Biochemist: An exposed tryptophan sits just before the paired cysteines of this Sutterellaceae thioredoxin. The target sequence is MSDIVHLNDSNYETETAQGVVVVDFWAPWCGPCRALAPHLEAAAQKFDGKLRIAKYNVDEANEYAAKLGIRSIPTLVVYENGQPIQQHVGSMGQSQLEDFLNQFV

The starting minibinder, 85 residues long, is NPSYYVSEEALGALSFYSDDEEVKKVAKELLKLKEEERLKYLLSLSRDIKKEMAEDLKEFIEENPEVDEDMYKFLEMIEEIVENQ

Co-folded model of the target and the binder:
Amino acid sequence: MSDIVHLNDSNYETETAQGVVVVDFWAPWCGPCRALAPHLEAAAQKFDGKLRIAKYNVDEANEYAAKLGIRSIPTLVVYENGQPIQQHVGSMGQSQLEDFLNQFV
Amino acid sequence: NPSYYVSEEALGALSFYSDDEEVKKVAKELLKLKEEERLKYLLSLSRDIKKEMAEDLKEFIEENPEVDEDMYKFLEMIEEIVENQ
């Protein structure tokens, strides 16, 4: 079973360093973030072995949201071998999310 | 006004988005209060803090247009309160 990794400021660099990692910047109070969450769960299973999905709660950590200038949530940031290569601002439906993620596999 | 209410999503957005540390602190304090206590606390804030909250929330909405209709209504409420003070 593919589990979504929960990032904090101490594990962010290690967890994003290798492969394709998609980081969801989110917060519990964010309605669109809550709407995106089940689609990310489904995508984590569907893309298992191709990319990893991680979540960064902006209420609990701040360093990497600040470094990236994240001003809007949800925001997905795609890392390829430690390099941020793409981002998407805003929520997505399940099929839209899958189309987005397919660009990186 | 009996139709006034406090949007949790707006408070969360302010706590994340605002560059004003006092606005962020107040938003977080409001989120910790019971829902029925939030409006009274909000109304007790200084005009300057309410004005900054409205300005920051407006900027957030401009960058995040997919927000709930309640966030737009909350912005209008704060702006009305500030205008009448």

How does it sit against that tryptophan?

Structural biologist: All structures and outcomes here are computed, with each effect judged by a prediction model's interface score and nothing measured in a lab. The binder's first helix lays Ala13 and Phe16 against that tryptophan, target Trp29. Phe16 also reaches target Val58, Ile70, Arg71 and Ile73. Binder Tyr17 and Asp19 engage Arg71, and binder Asn64 meets target Ser72. Each step makes substitutions in the parent, the best binder so far, and is compared with it.

Biochemist: What comes of G12I, A13K, S15W and F16Y?

Structural biologist: The modelled interface deteriorates. Binder Gly12 and Ala13 lie beside target Trp29, and Ser15 grazes target Asp59. All four positions grow, so crowding is plausible, but the variant has no reliable placement from which to read new contacts.

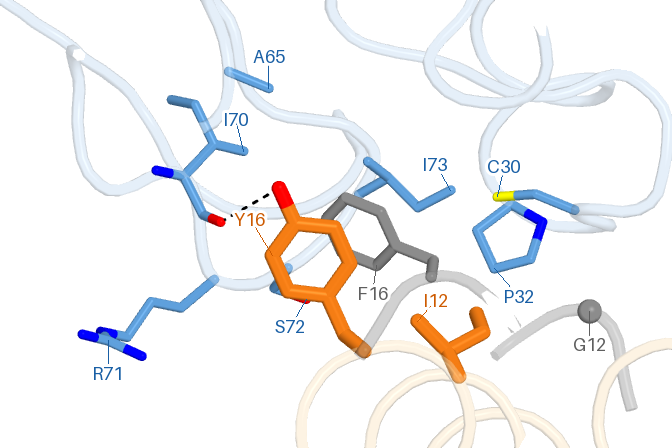
F16Y and G12I near target Pro32, Ile70, Arg71 and Ile73, with old side chains gray, new ones orange and target residues blue. Dashes in these pictures mark polar contacts in a single prediction; the description keeps to bonds found in a majority of the models.

Biochemist: And just A13E with F16Y?

Structural biologist: That pair is inferior by the score, and its docking is uncertain. It puts a charge against target Trp29 and a hydroxyl into a largely nonpolar patch. Either could be costly.

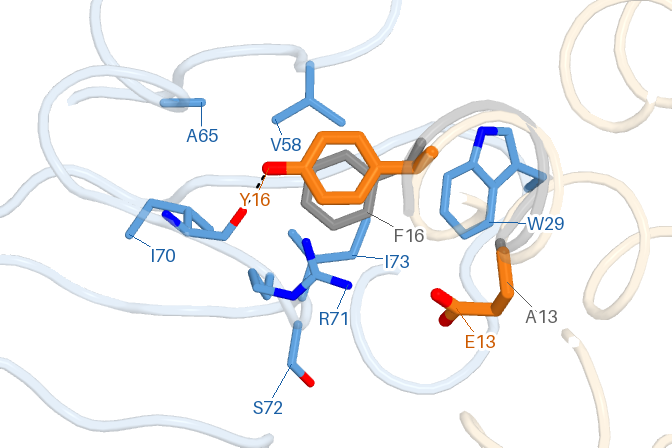
F16Y and A13E with target Trp29, Val58, Arg71 and Ile73.

Biochemist: How about E9M, Y17D, F60L and N64R?

Structural biologist: The modelled interface deteriorates, leaving no trustworthy pose. In the parent, binder Tyr17 and Asn64 both pack and hydrogen-bond, against target Arg71 and Ser72 respectively. Replacing them may matter more than changing Glu9 and Phe60, which only brush the target.

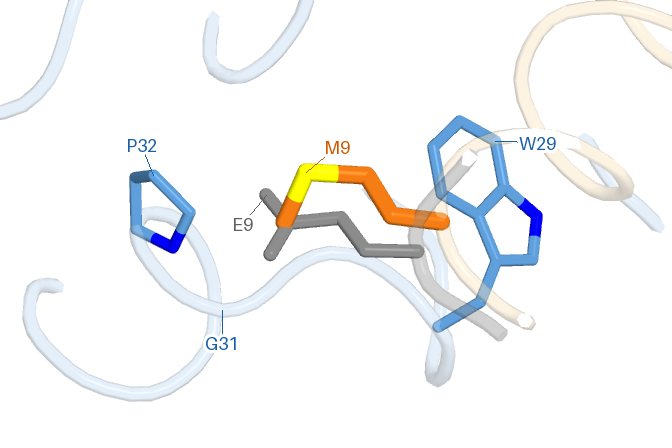
E9M beside target Trp29, Gly31 and Pro32.

Biochemist: What do E9N, G12N, F16L and D19E do?

Structural biologist: By the score, the result is inferior. Leucine offers less surface than the ring of binder Phe16, and glutamate lengthens the side chain that forms a salt bridge with target Arg71. With no dependable pose, both explanations remain guesses.

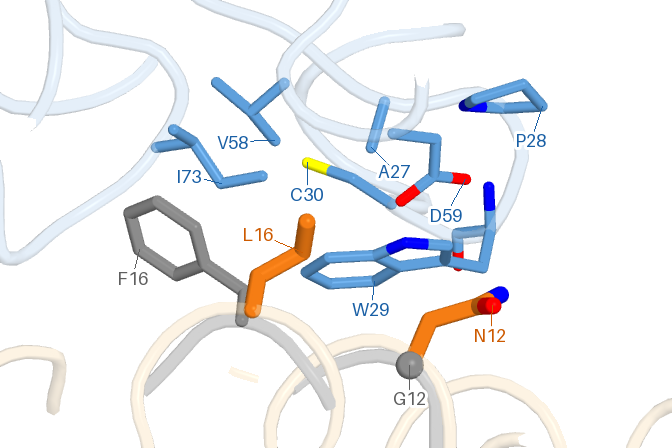
F16L and G12N laid onto the parent's pose, near target Trp29, Val58 and Ile73.

Biochemist: Then F16H, D19A, E63M and E66D?

Structural biologist: These make the modelled interface deteriorate, and the placement is unclear. Histidine is smaller and more polar than phenylalanine, and alanine cannot pair with target Arg71. Binder Glu63 and Glu66 have only glancing contacts to lose.

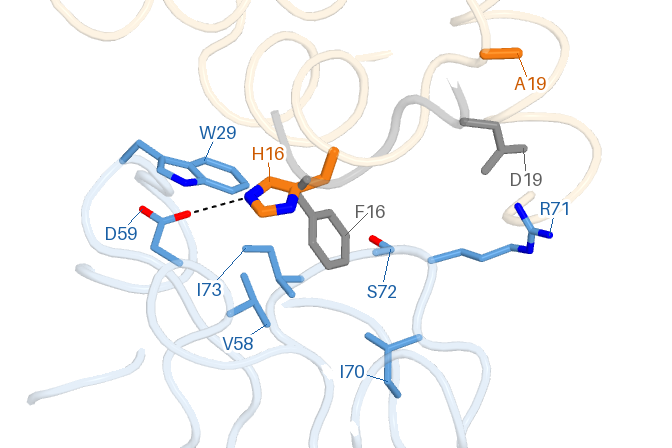
F16H and D19A with target Trp29, Val58, Arg71 and Ile73.

Biochemist: Suppose E9D and E63Q accompany A13E and F16Y.

Structural biologist: That binder is inferior to the parent by the score, again without a settled pose. A13E and F16Y already fare poorly together, so we learn little about the two milder substitutions at the rim.

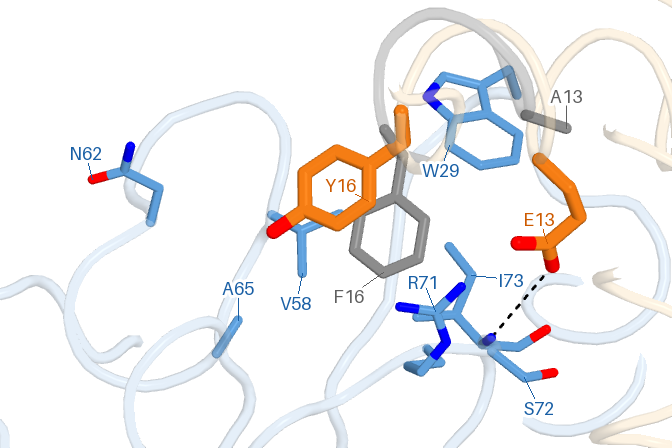
F16Y and A13E among target Trp29, Val58, Ser72 and Ile73.

Biochemist: What about E9R with N64K?

Structural biologist: The modelled interface deteriorates. Binder Glu9 skims target Trp29, Gly31 and Pro32, while Asn64 hydrogen-bonds to Ser72. Added positive charge may suit a site flanked by target Arg34 and Arg71 poorly, though no firm pose emerges to show it.

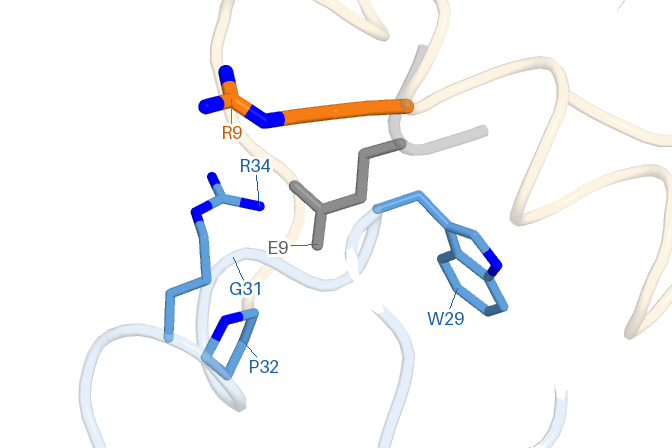
E9R near target Trp29, Gly31, Pro32 and Arg34.

Biochemist: Where do F16M and F60S leave things?

Structural biologist: With a design that is inferior by the score and cannot be placed reliably. Methionine lacks the flat face that binder Phe16 offers target Trp29. Phe60, in the fourth helix, hardly reaches target Arg71, but serine there could disturb the binder's own packing.

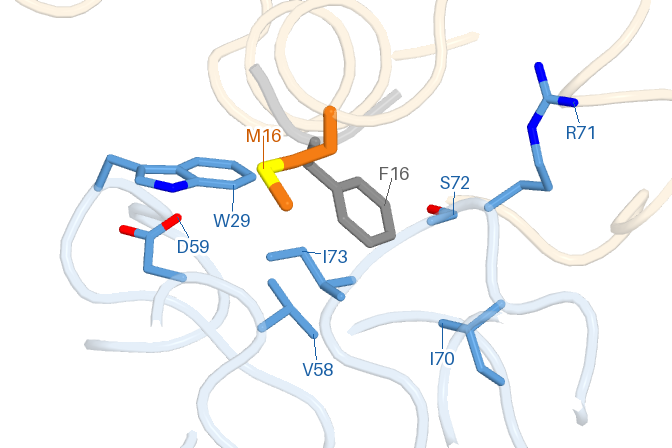
F16M with target Trp29, Val58, Ile70 and Ile73.

Biochemist: And G12H, A13G, Y17A and D19N?

Structural biologist: Here the modelled interface deteriorates, with no clear docking. Both the ring and the charge that hold target Arg71 are removed. Glycine also takes away the methyl group resting on target Trp29 and may loosen the binder's helix.

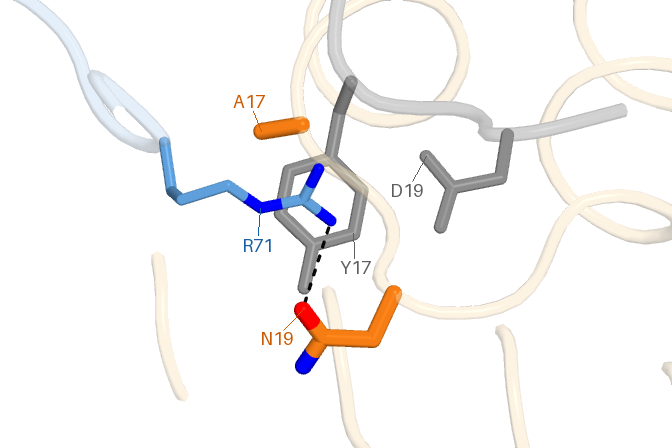
Y17A and D19N beside target Arg71.

Biochemist: How does F16L fare with E66R?

Structural biologist: It comes out inferior by the score, its position unresolved. Leucine may underfill the patch between target Trp29 and Ile73. However, binder Glu66 also reverses charge at the edge of target Pro32, Gly90 and Ser91, so the cause stays open.

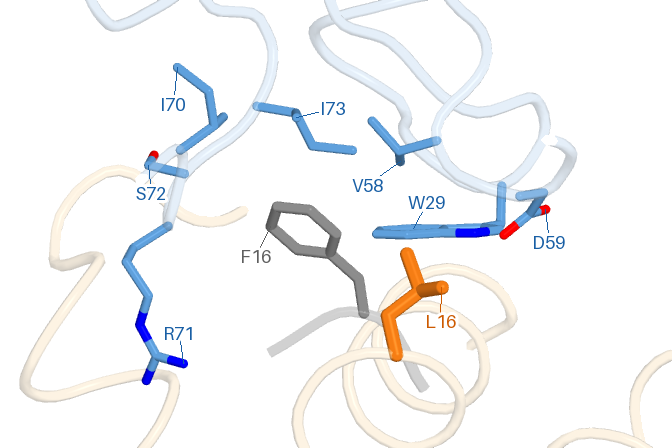
F16L with target Trp29, Val58, Arg71 and Ile73.

Biochemist: What happens with F16W alone?

Structural biologist: The modelled interface improves greatly, and this becomes the parent. Binder Trp16 meets the same target residues as phenylalanine did: Trp29, Val58, Ile70, Arg71 and Ile73. Its broader ring presumably covers them more fully. Elsewhere in the binder, Tyr17 now hydrogen-bonds to Arg71 through its backbone in place of its earlier bond, the Glu63 backbone bonds to target Ser72, and Glu66 settles against target Pro32. Here a single substitution can take the credit.

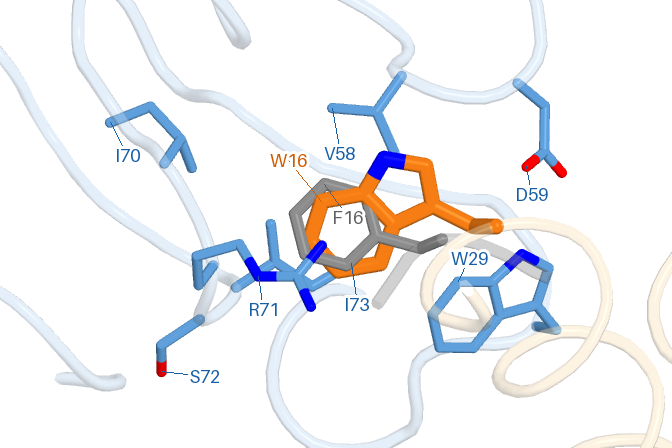
F16W among target Trp29, Val58, Ile70, Arg71 and Ile73.

Biochemist: From there, what of E8L, W16Y, F60N and E63L?

Structural biologist: The variant is far inferior by the score, and no convincing pose remains. It gives up binder Trp16 along with Phe60, which in this parent rests on target Trp29. Losing both aromatic partners of that tryptophan seems likelier to matter than changing Glu8, at the fringe, or Glu63, which bonds through its backbone.

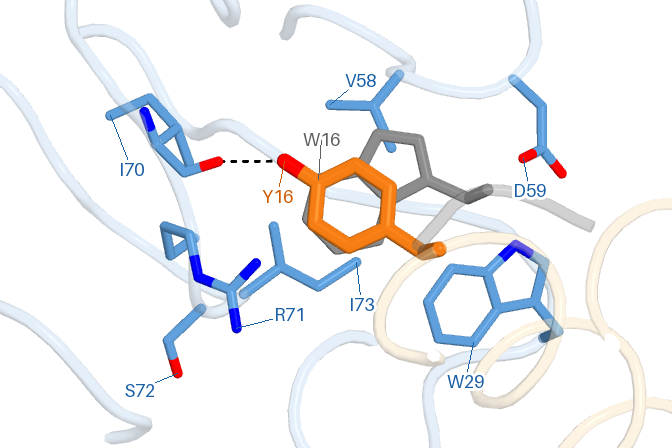
W16Y with target Trp29, Val58, Ile70 and Ile73.

Biochemist: What follows from E8D, Y17N, N64D and E66R?

Structural biologist: The modelled interface deteriorates sharply, and the docking becomes uncertain. In the parent, binder Asn64 hydrogen-bonds to target Ser72 and the backbone of Arg71 and Ile73. Aspartate has a similar shape but no side-chain hydrogen to donate. The ring of binder Tyr17 also goes, as does Glu66, which bonds to the backbone of target Ser91.

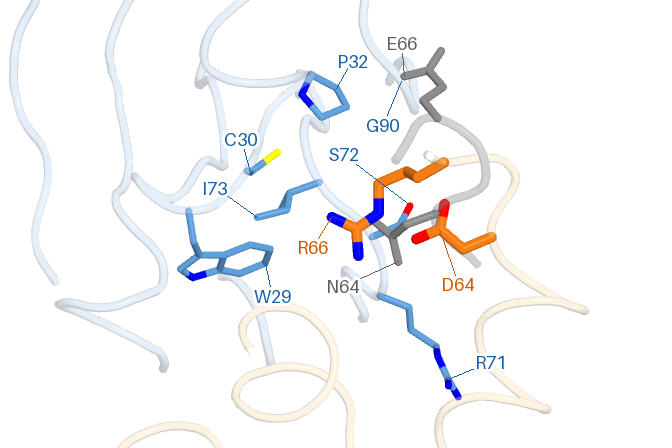
N64D and E66R near target Pro32, Ser72, Ile73 and Gly90.

Biochemist: And E9L, G12V, W16K and N64H?

Structural biologist: By the score they are far inferior, and the model cannot place the binder with assurance. Lysine brings a charge to the nonpolar patch that binder Trp16 covers. Leucine cannot reproduce the hydrogen bond from Glu9 to the backbone of target Gly31, and histidine may fit Asn64's bonding network badly.

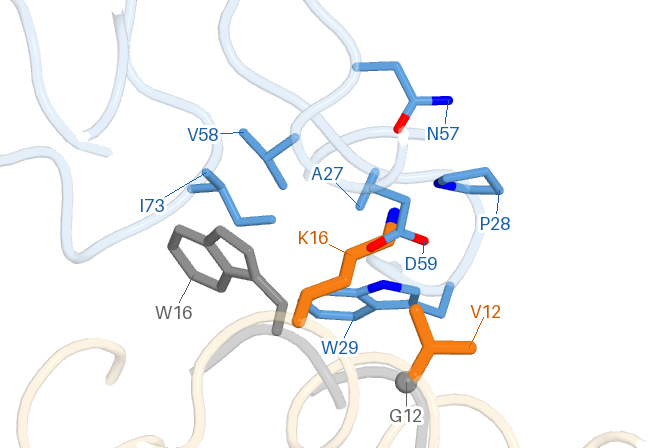
W16K and G12V laid onto the parent's pose, near target Trp29, Val58 and Ile73.

Biochemist: What about E9D with Y17F?

Structural biologist: The modelled interface improves, so both are carried forward. Binder Asp9 still lies against target Trp29, but trades the bond to Gly31 for a salt bridge with Arg34. Phe17 keeps a ring on target Arg71, suggesting the hydroxyl is dispensable, and binder Glu59 gains a salt bridge to that arginine. The two substitutions' shares cannot be separated.

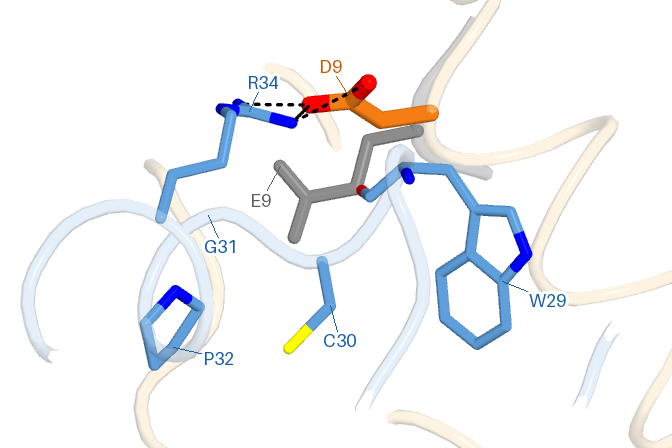
E9D beside target Trp29, Gly31 and Arg34.

Biochemist: How do S15A, D68E, M71T and Y72R compare?

Structural biologist: They are superior by the score and give the new parent. Binder Glu68 keeps the aspartate's salt bridge to target Arg34 and, being longer, also rests on Gly31. Binder Glu66 adds packing against target Gly90. Binder positions 15, 71 and 72 make no persistent target contact before or after, so contacts cannot explain any part they play.

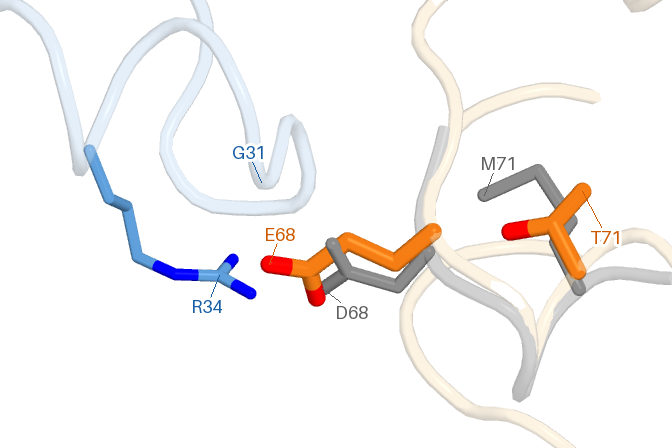
D68E and M71T, with target Gly31 and Arg34.

Biochemist: What is the effect of A13N and F17D?

Structural biologist: The modelled interface deteriorates heavily, with no reliable pose. Asparagine puts a larger, polar group where binder Ala13 meets target Trp29. Aspartate might seem a natural partner for target Arg71, but it sacrifices the ring packed against that residue, which may be worth more than another charge.

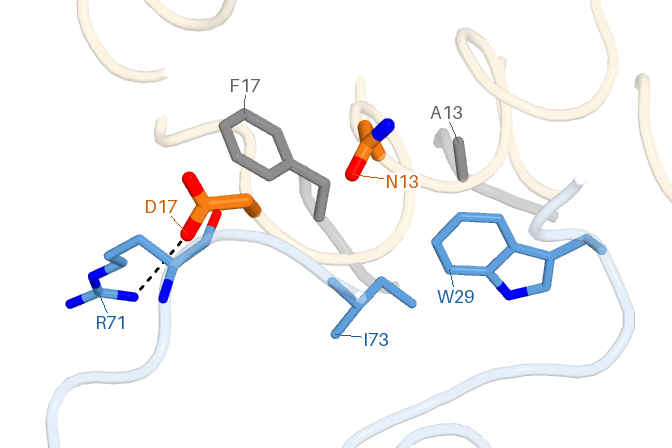
F17D and A13N with target Trp29, Arg71 and Ile73.

Biochemist: And F17Y, E63K, N64I and E66D?

Structural biologist: That combination is far inferior by the score, its placement doubtful. Tyrosine at binder position 17 works in earlier parents, so suspicion falls elsewhere. Isoleucine cannot make Asn64's side-chain hydrogen bonds, aspartate may fall short of target Ser91, and lysine adds positive charge near target Arg71.

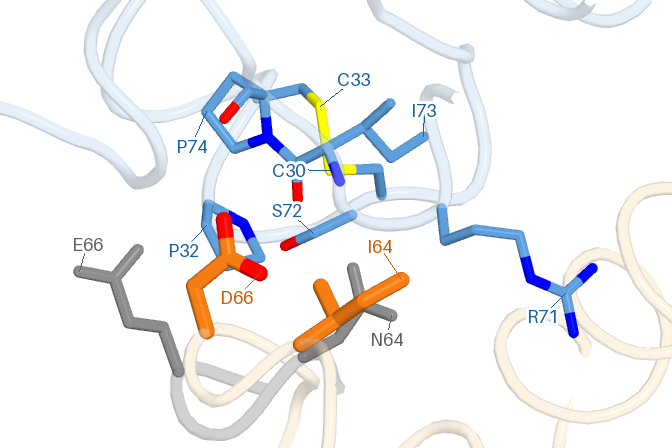
N64I and E66D laid onto the parent's pose, near target Pro32, Arg71, Ser72 and Ile73.

Biochemist: Which design is best overall?

Structural biologist: The one carrying E9D, S15A, F16W, Y17F, D68E, M71T and Y72R. It is far superior to the start by the score, and its interface is confidently predicted. Its sequence is NPSYYVSEDALGALAWFSDDEEVKKVAKELLKLKEEERLKYLLSLSRDIKKEMAEDLKEFIEENPEVEEDTRKFLEMIEEIVENQ

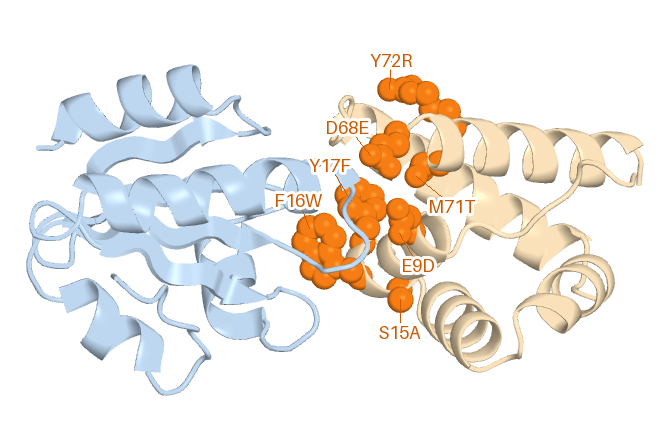
The final complex, with the target pale blue, the binder pale orange and side chains that differ from the start as orange spheres.

Biochemist: So what does this target want from a binder?

Structural biologist: The predictions favor, above all, tryptophan at binder position 16, covering the patch from target Trp29 to Ile73. Small Ala13 and aromatic Phe60 complete the packing on Trp29. Target Arg71 is best served by a ring at binder position 17 and an acid at 19, and target Arg34 by binder Asp9 and Glu68. Binder Asn64 supplies an amide to the target loop around Ser72, helped by the backbone of Glu63, while Glu66 reaches target Pro32, Gly90 and Ser91.

The predictions disfavor smaller or charged residues at binder position 16, polar bulk at 13, losing the ring at 17, replacing Asn64, and positive charge at 9 or 66. Those warnings all come from combined substitutions, so each is less certain than the preference for Trp16.